# Mutating an antibody against an acyl carrier protein

The target is an acyl carrier protein from Algibacter.

Target sequence: MNDIILKYIKEDLLNNEIEDDFDDSEDLLGGGILDSLGMVQLIAFVENEFKIQVGPEDMIIENFMTVGHIVNYIKGK

Starting antibody Fv, numbered sequentially along each chain: VH: EVQLVESGGGLVQPGGSLRLSCAASGFTLNYDFIHWVRQAPGKGLEWVGAIWLYSGYTNYADSVKGRFTISADTSKNTAYLQMNSLRAEDTAVYYCARSDYSHVVLSLDYWGQGTLVTVSS VL: DIQMTQSPSSLSASVGDRVTITCRASQVKEVLVAWYQQKPGKAPKLLIYANSYLQSGVPSRFSGSGSGTDFTLTISSLQPEDFATYYCQQERRRLYTFGQGTKVEIK

Every structure and outcome here is a computed prediction about the interface, and none has been checked by experiment.

## 1. What does heavy W52->Y do?

The mutant is predicted to bind better and becomes the running best. In CDR-H2, the tryptophan rests against target G30. Tyrosine keeps that contact and adds a hydrogen bond to target D27, so the likely benefit is a ring that covers the glycine while offering a hydroxyl to the nearby acid. Elsewhere, light R94 settles against target D35, and heavy V104 loses a backbone hydrogen bond to target S36.

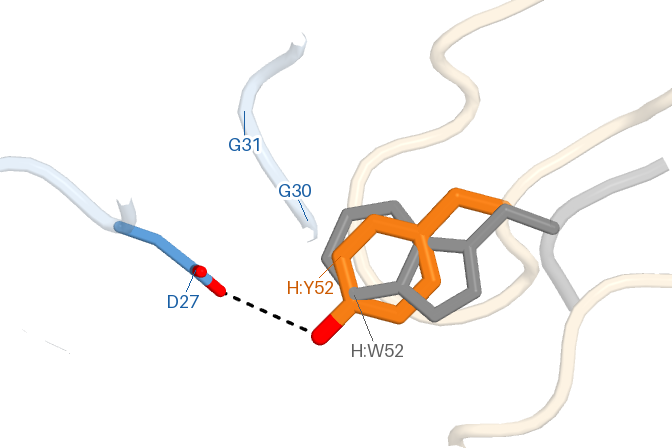
Heavy W52->Y, with the old side chain in gray, the new one in orange, and target D27, G30 and G31 in blue. Here and below, any dashes link polar atoms that lie close in one sampled model; the text counts only contacts that most of the models share.

## 2. How does heavy Y57->R / heavy H103->G / light V31->S / light R94->N fare?

By the model, this combination is more likely to bind, and all four mutations carry forward. Heavy Y57 lay against target G32, whereas arginine lies against target G31 and hydrogen-bonds to the backbone of target G30. Light R94 touched target D35 and bonded to the backbone of target L29 and L34; asparagine bonds to the backbone of target G32 instead. Heavy 103 and light 31 only graze the target, before and after.

Nearby, light R92 gains a salt bridge with target D35, and light E91 no longer holds its negative charge close to that acid. No single mutation can take the credit.

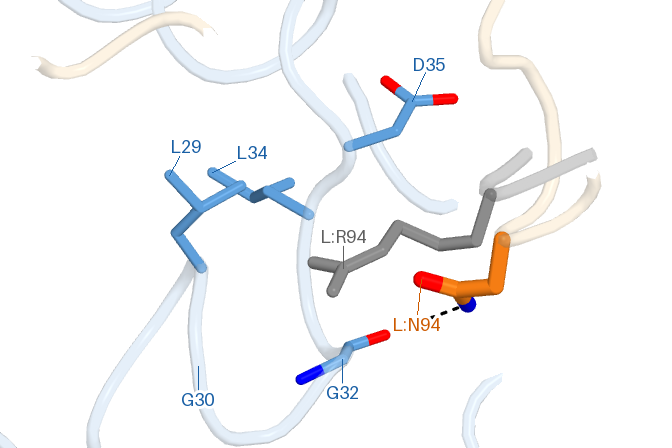
Light R94->N beside target L29, G30, G32, L34 and D35.

## 3. What happens with heavy Y52->M / light L32->I?

Predicted binding gets worse, so the pair is dropped. Methionine still covers target G30 but gives up the tyrosine's packing and hydrogen bond with target D27. Light I32 meets target S36, L37 and V40 just as leucine does, while light E91 again comes close to the like charge of target D35. Losing the tyrosine is a plausible cause, though the two mutations are not separated.

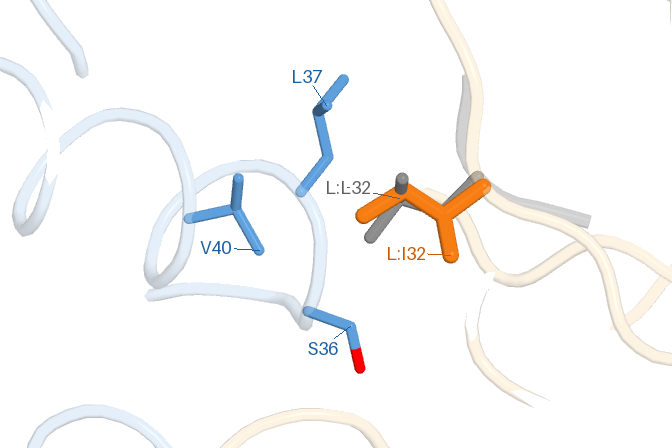
Light L32->I beside target S36, L37 and V40.

## 4. What about heavy R57->T / light S31->N?

The model rates this variant less likely to bind, and the running best stands. Threonine, much shorter than arginine, keeps neither the bond to the backbone of target G30 nor the contact with target G31. Light N31 loses the serine's faint touch on target L37. Heavy Y101 also lets go of target G30, and light E30 of target Q41. A looser hold on the glycines may explain the decline.

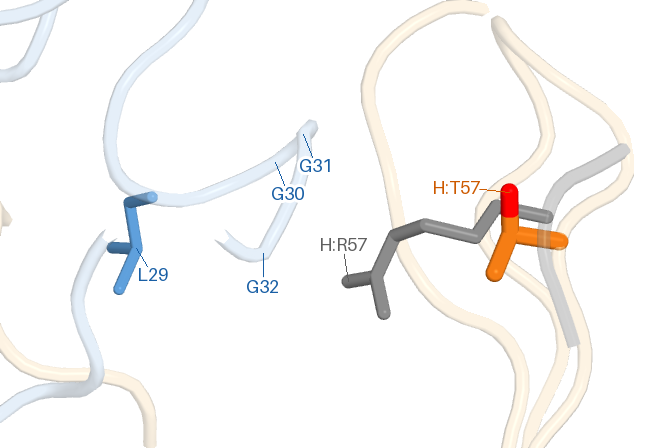
Heavy R57->T with target L29, G30, G31 and G32.

## 5. Where does light Y53->I / light R92->H lead?

It leads to better predicted binding and a new running best. By this stage light Y53 has no stable contact with the target, and isoleucine makes none either. Light R92 forms a salt bridge with target D35 and leans on target L37, while histidine merely brushes that aspartate. The contacts do not explain the gain, but they show that a design can give up a salt bridge and still come out ahead.

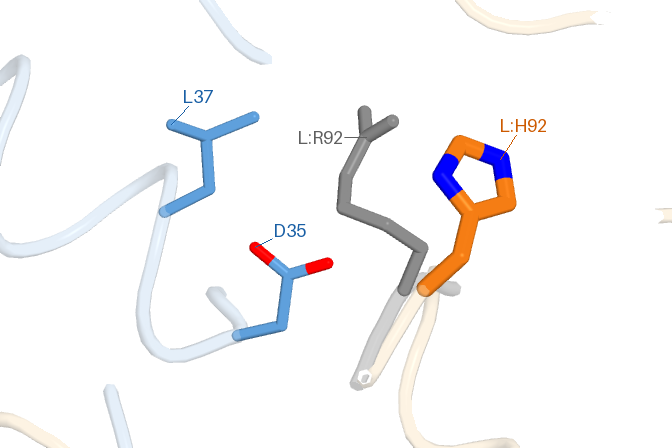
Light R92->H next to target D35 and L37.

## 6. Does heavy Y54->Q make a difference?

Predicted binding stays about the same, and the mutation is not kept. Neither the aromatic ring nor the amide engages the target consistently from this CDR-H2 position, which fits the flat result.

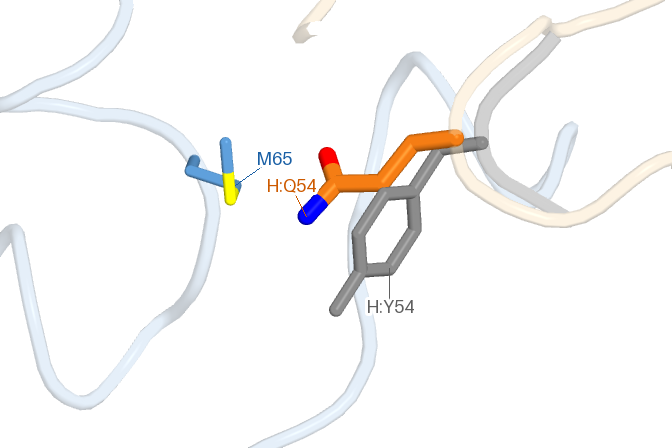
Heavy Y54->Q shown with target M65.

## 7. What comes of heavy Y31->D?

The design is more likely to bind, by the model, and takes over as the running best. The CDR-H1 tyrosine sits against target M65, whereas aspartate finds no lasting partner. Heavy V104 also loses its contact with target M39. Since contacts are only lost, they leave the improvement unexplained.

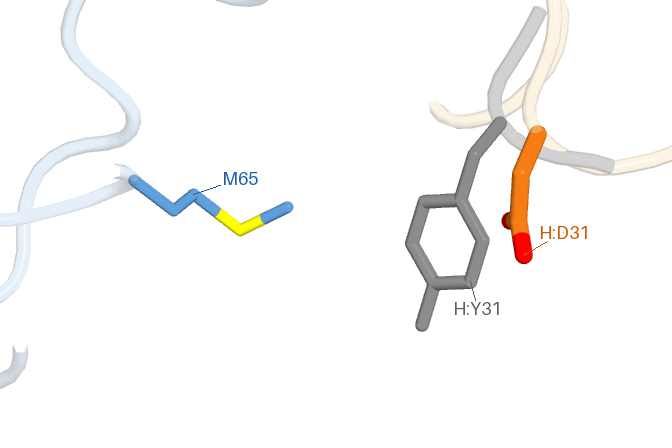
Heavy Y31->D shown with target M65.

## 8. How does heavy L29->F compare?

The variant is about as likely to bind as the running best, by the model, so leucine stays. This CDR-H1 position makes no regular contact with the target as either residue, and the extra hydrophobic bulk appears to add nothing to the interface.

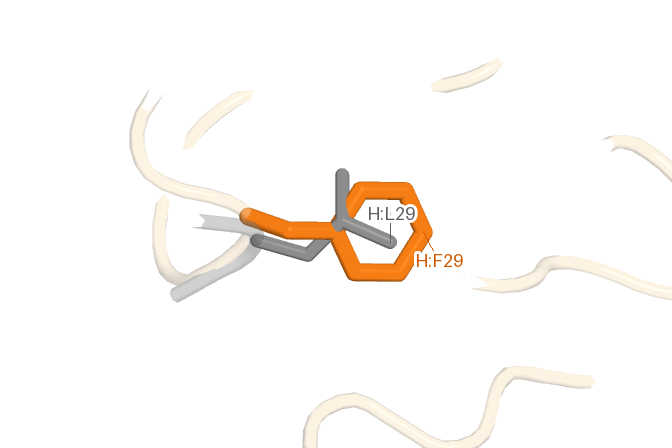
Heavy L29->F, with no target residue near enough to draw.

## 9. What is the effect of heavy S102->A?

It is predicted to bind worse and is set aside. This CDR-H3 residue pairs with target I61 through a hydrogen bond between the two backbones, which alanine preserves, and heavy V104 even regains target M39. The contacts offer no clear cause. Perhaps the serine hydroxyl helps the loop hold its shape.

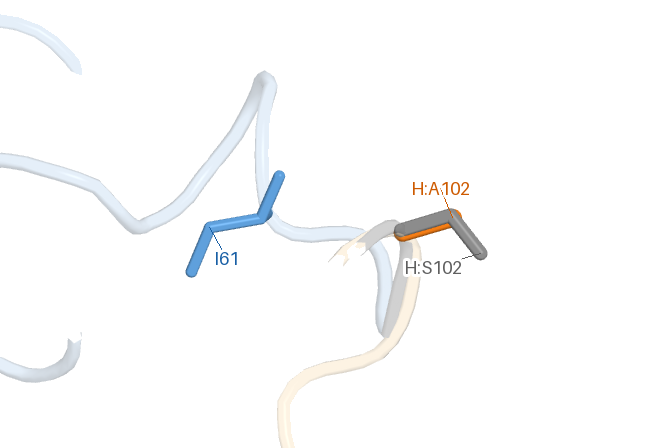
Heavy S102->A beside target I61.

## 10. What does heavy S107->V bring?

The prediction is essentially unchanged, and the running best keeps its serine. Although this position belongs to CDR-H3, neither side chain holds on to the target. Light L32 picks up a contact with target V40, to no evident benefit.

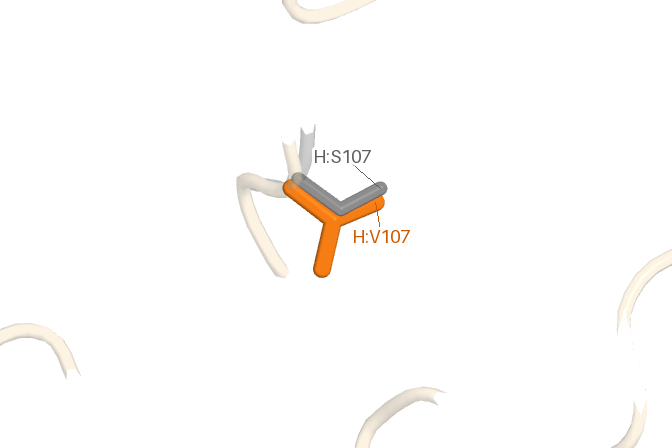
Heavy S107->V, with no target residue within drawing range.

## 11. How does light L32->W turn out?

The model finds it far less likely to bind, and it is discarded. In CDR-L1, the leucine nestles against target S36 and L37 at the start of a helix. With tryptophan, the antibody cannot be placed reliably on the target, so there are no new contacts to read. The double ring is probably too large for the space.

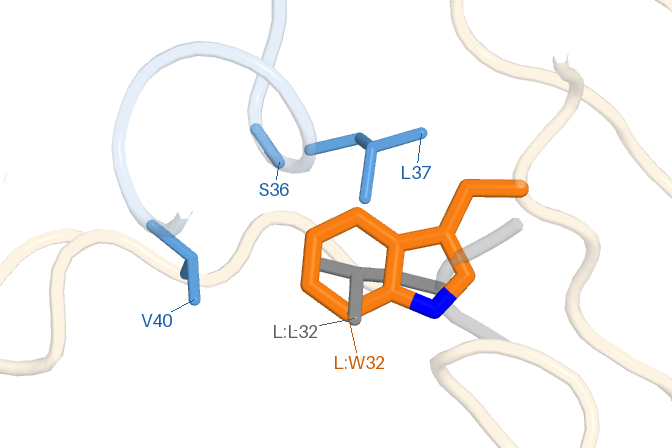
Light L32->W with target S36, L37 and V40.

## 12. What follows from heavy L53->P / heavy Y54->Q?

Predicted binding is roughly level with the running best, and neither mutation is adopted. Both CDR-H2 positions lack firm target contacts before and after, but their surroundings adjust. Heavy R57 reaches target G32, heavy V104 reaches target M39, and light E91 nears the like charge of target D35. Heavy Y52 loses its hydrogen bond to target D27, suggesting that this bond is either dispensable or offset by the added packing.

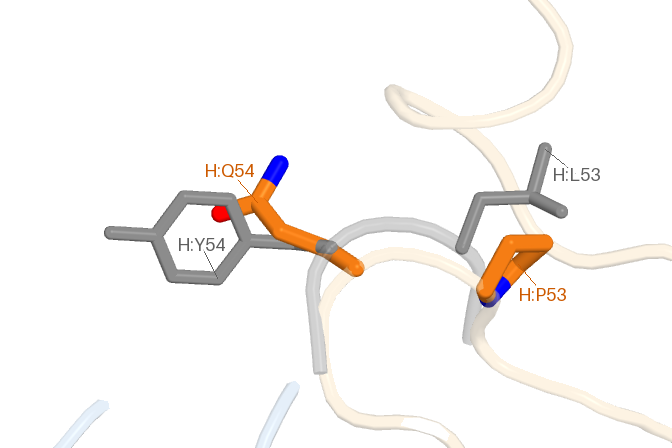
Heavy L53->P / heavy Y54->Q, with no target residue close enough to show.

## 13. What happens with heavy V105->H?

This mutant is predicted to bind far worse, so valine remains. The valine fits against target S36, while histidine only skims target S36, V40 and M59. Its neighbour, heavy V104, also comes away from target I61. A larger, more polar ring may keep this part of CDR-H3 from seating properly.

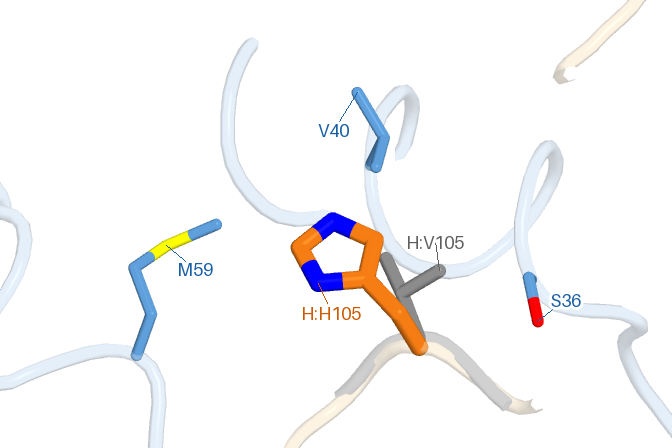
Heavy V105->H among target S36, V40 and M59.

## 14. How does light R93->Y fare?

Binding becomes less likely, by the model, and the arginine is retained. Light R93 uses its backbone to hydrogen-bond to target D35. Tyrosine trades that bond for packing across target L14, I33, L34 and D35. Light H92 gains a hydrogen bond to target D35, but heavy V104 again loses target I61. The broader contact from CDR-L3 apparently fails to repay what is lost.

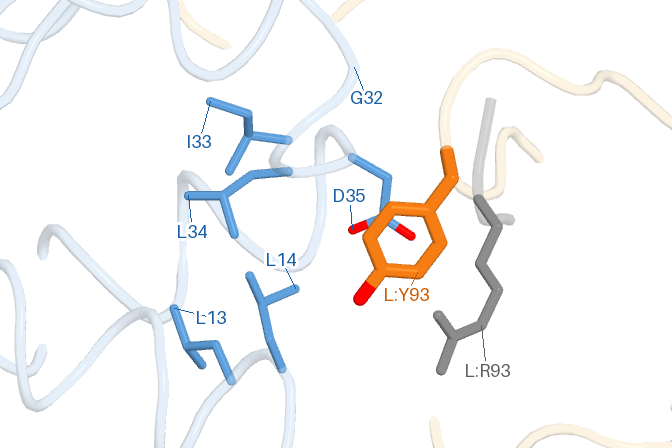
Light R93->Y with target L13, L14, G32, I33, L34 and D35.

## 15. What does heavy V104->S do?

Predicted binding is far worse, and the running best is unchanged. The valine sits in a hydrophobic cluster formed by target I43, M59, I60, I61 and F64. Serine, small and polar, keeps none of these contacts, and the antibody shifts on the target. Heavy Y101 loses its hydrogen bonds to target D27 and G30, while heavy Y54 now meets target M65 and heavy L106 rests on target S36. This single mutation suggests that the buried valine anchors the whole arrangement.

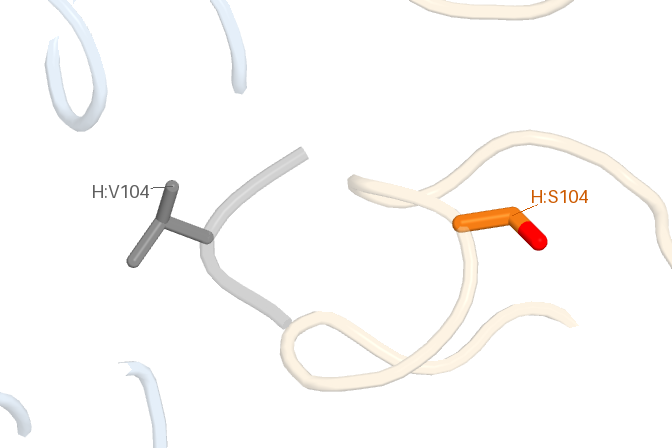
Heavy V104->S, with the old binder overlaid on the new pose and no target residue near enough to draw.

## 16. What about heavy R57->E / heavy V104->D / heavy L106->R / light E30->S?

By the model, this variant is far less likely to bind, and it is not kept. No trustworthy complex emerges, so only the old contacts are known. Heavy R57 holds target G30 and G31, heavy V104 fills the hydrophobic cluster, heavy L106 lies on target L29 and bonds through its backbone to target S36, and light E30 hydrogen-bonds to target Q41. Burying charges at heavy 104 and 106 would probably be costly, though any of the four mutations could contribute.

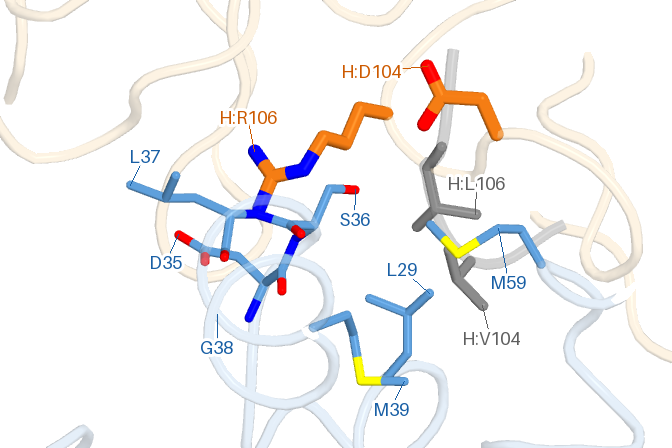
Heavy V104->D / heavy L106->R overlaid on the earlier design's pose, near target residues including L29, D35, S36, M39 and M59.

## The resulting design

The overall best is the design from step 7, which is predicted to bind far better than the start and has a confidently modelled interface. It carries Y31->D / W52->Y / Y57->R / H103->G on the heavy chain and V31->S / Y53->I / R92->H / R94->N on the light chain.

Final sequence: VH: EVQLVESGGGLVQPGGSLRLSCAASGFTLNDDFIHWVRQAPGKGLEWVGAIYLYSGRTNYADSVKGRFTISADTSKNTAYLQMNSLRAEDTAVYYCARSDYSGVVLSLDYWGQGTLVTVSS VL: DIQMTQSPSSLSASVGDRVTITCRASQVKESLVAWYQQKPGKAPKLLIYANSILQSGVPSRFSGSGSGTDFTLTISSLQPEDFATYYCQQEHRNLYTFGQGTKVEIK

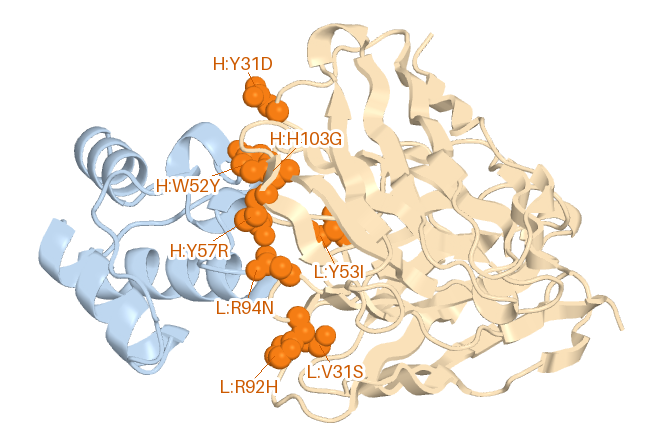
The whole final complex, with the target in pale blue, the binder in pale orange, and side chains that differ from the start as orange spheres.

## What this target wants from a binder

The predictions favor an interface built around CDR-H3. Heavy 104 calls for a hydrophobic side chain such as valine to sit among target I43, M59, I60, I61 and F64, and heavy 105 for a compact one against target S36. Serine is preferred to alanine at heavy 102. Heavy Y101 and L106 both cover target L29, though neither is mutated on its own.

Around target D27 and the glycine run G30 to G32, where the backbone is accessible, the favored designs supply hydrogen-bond donors: tyrosines at heavy 52 and 101, arginine at heavy 57 and asparagine at light 94. The evidence for the last two comes only from combined mutations. Along target D35 to Q41, these designs use leucine at light 32 for packing, with hydrogen bonds from light E30, light E91 and the backbone of light R93.

The predictions argue against polar or charged replacements in the hydrophobic stretch from heavy 104 to 106, tryptophan at light 32 and tyrosine at light 93. They also caution against adding contacts for their own sake, since two of the improvements come with less contact at the mutated positions.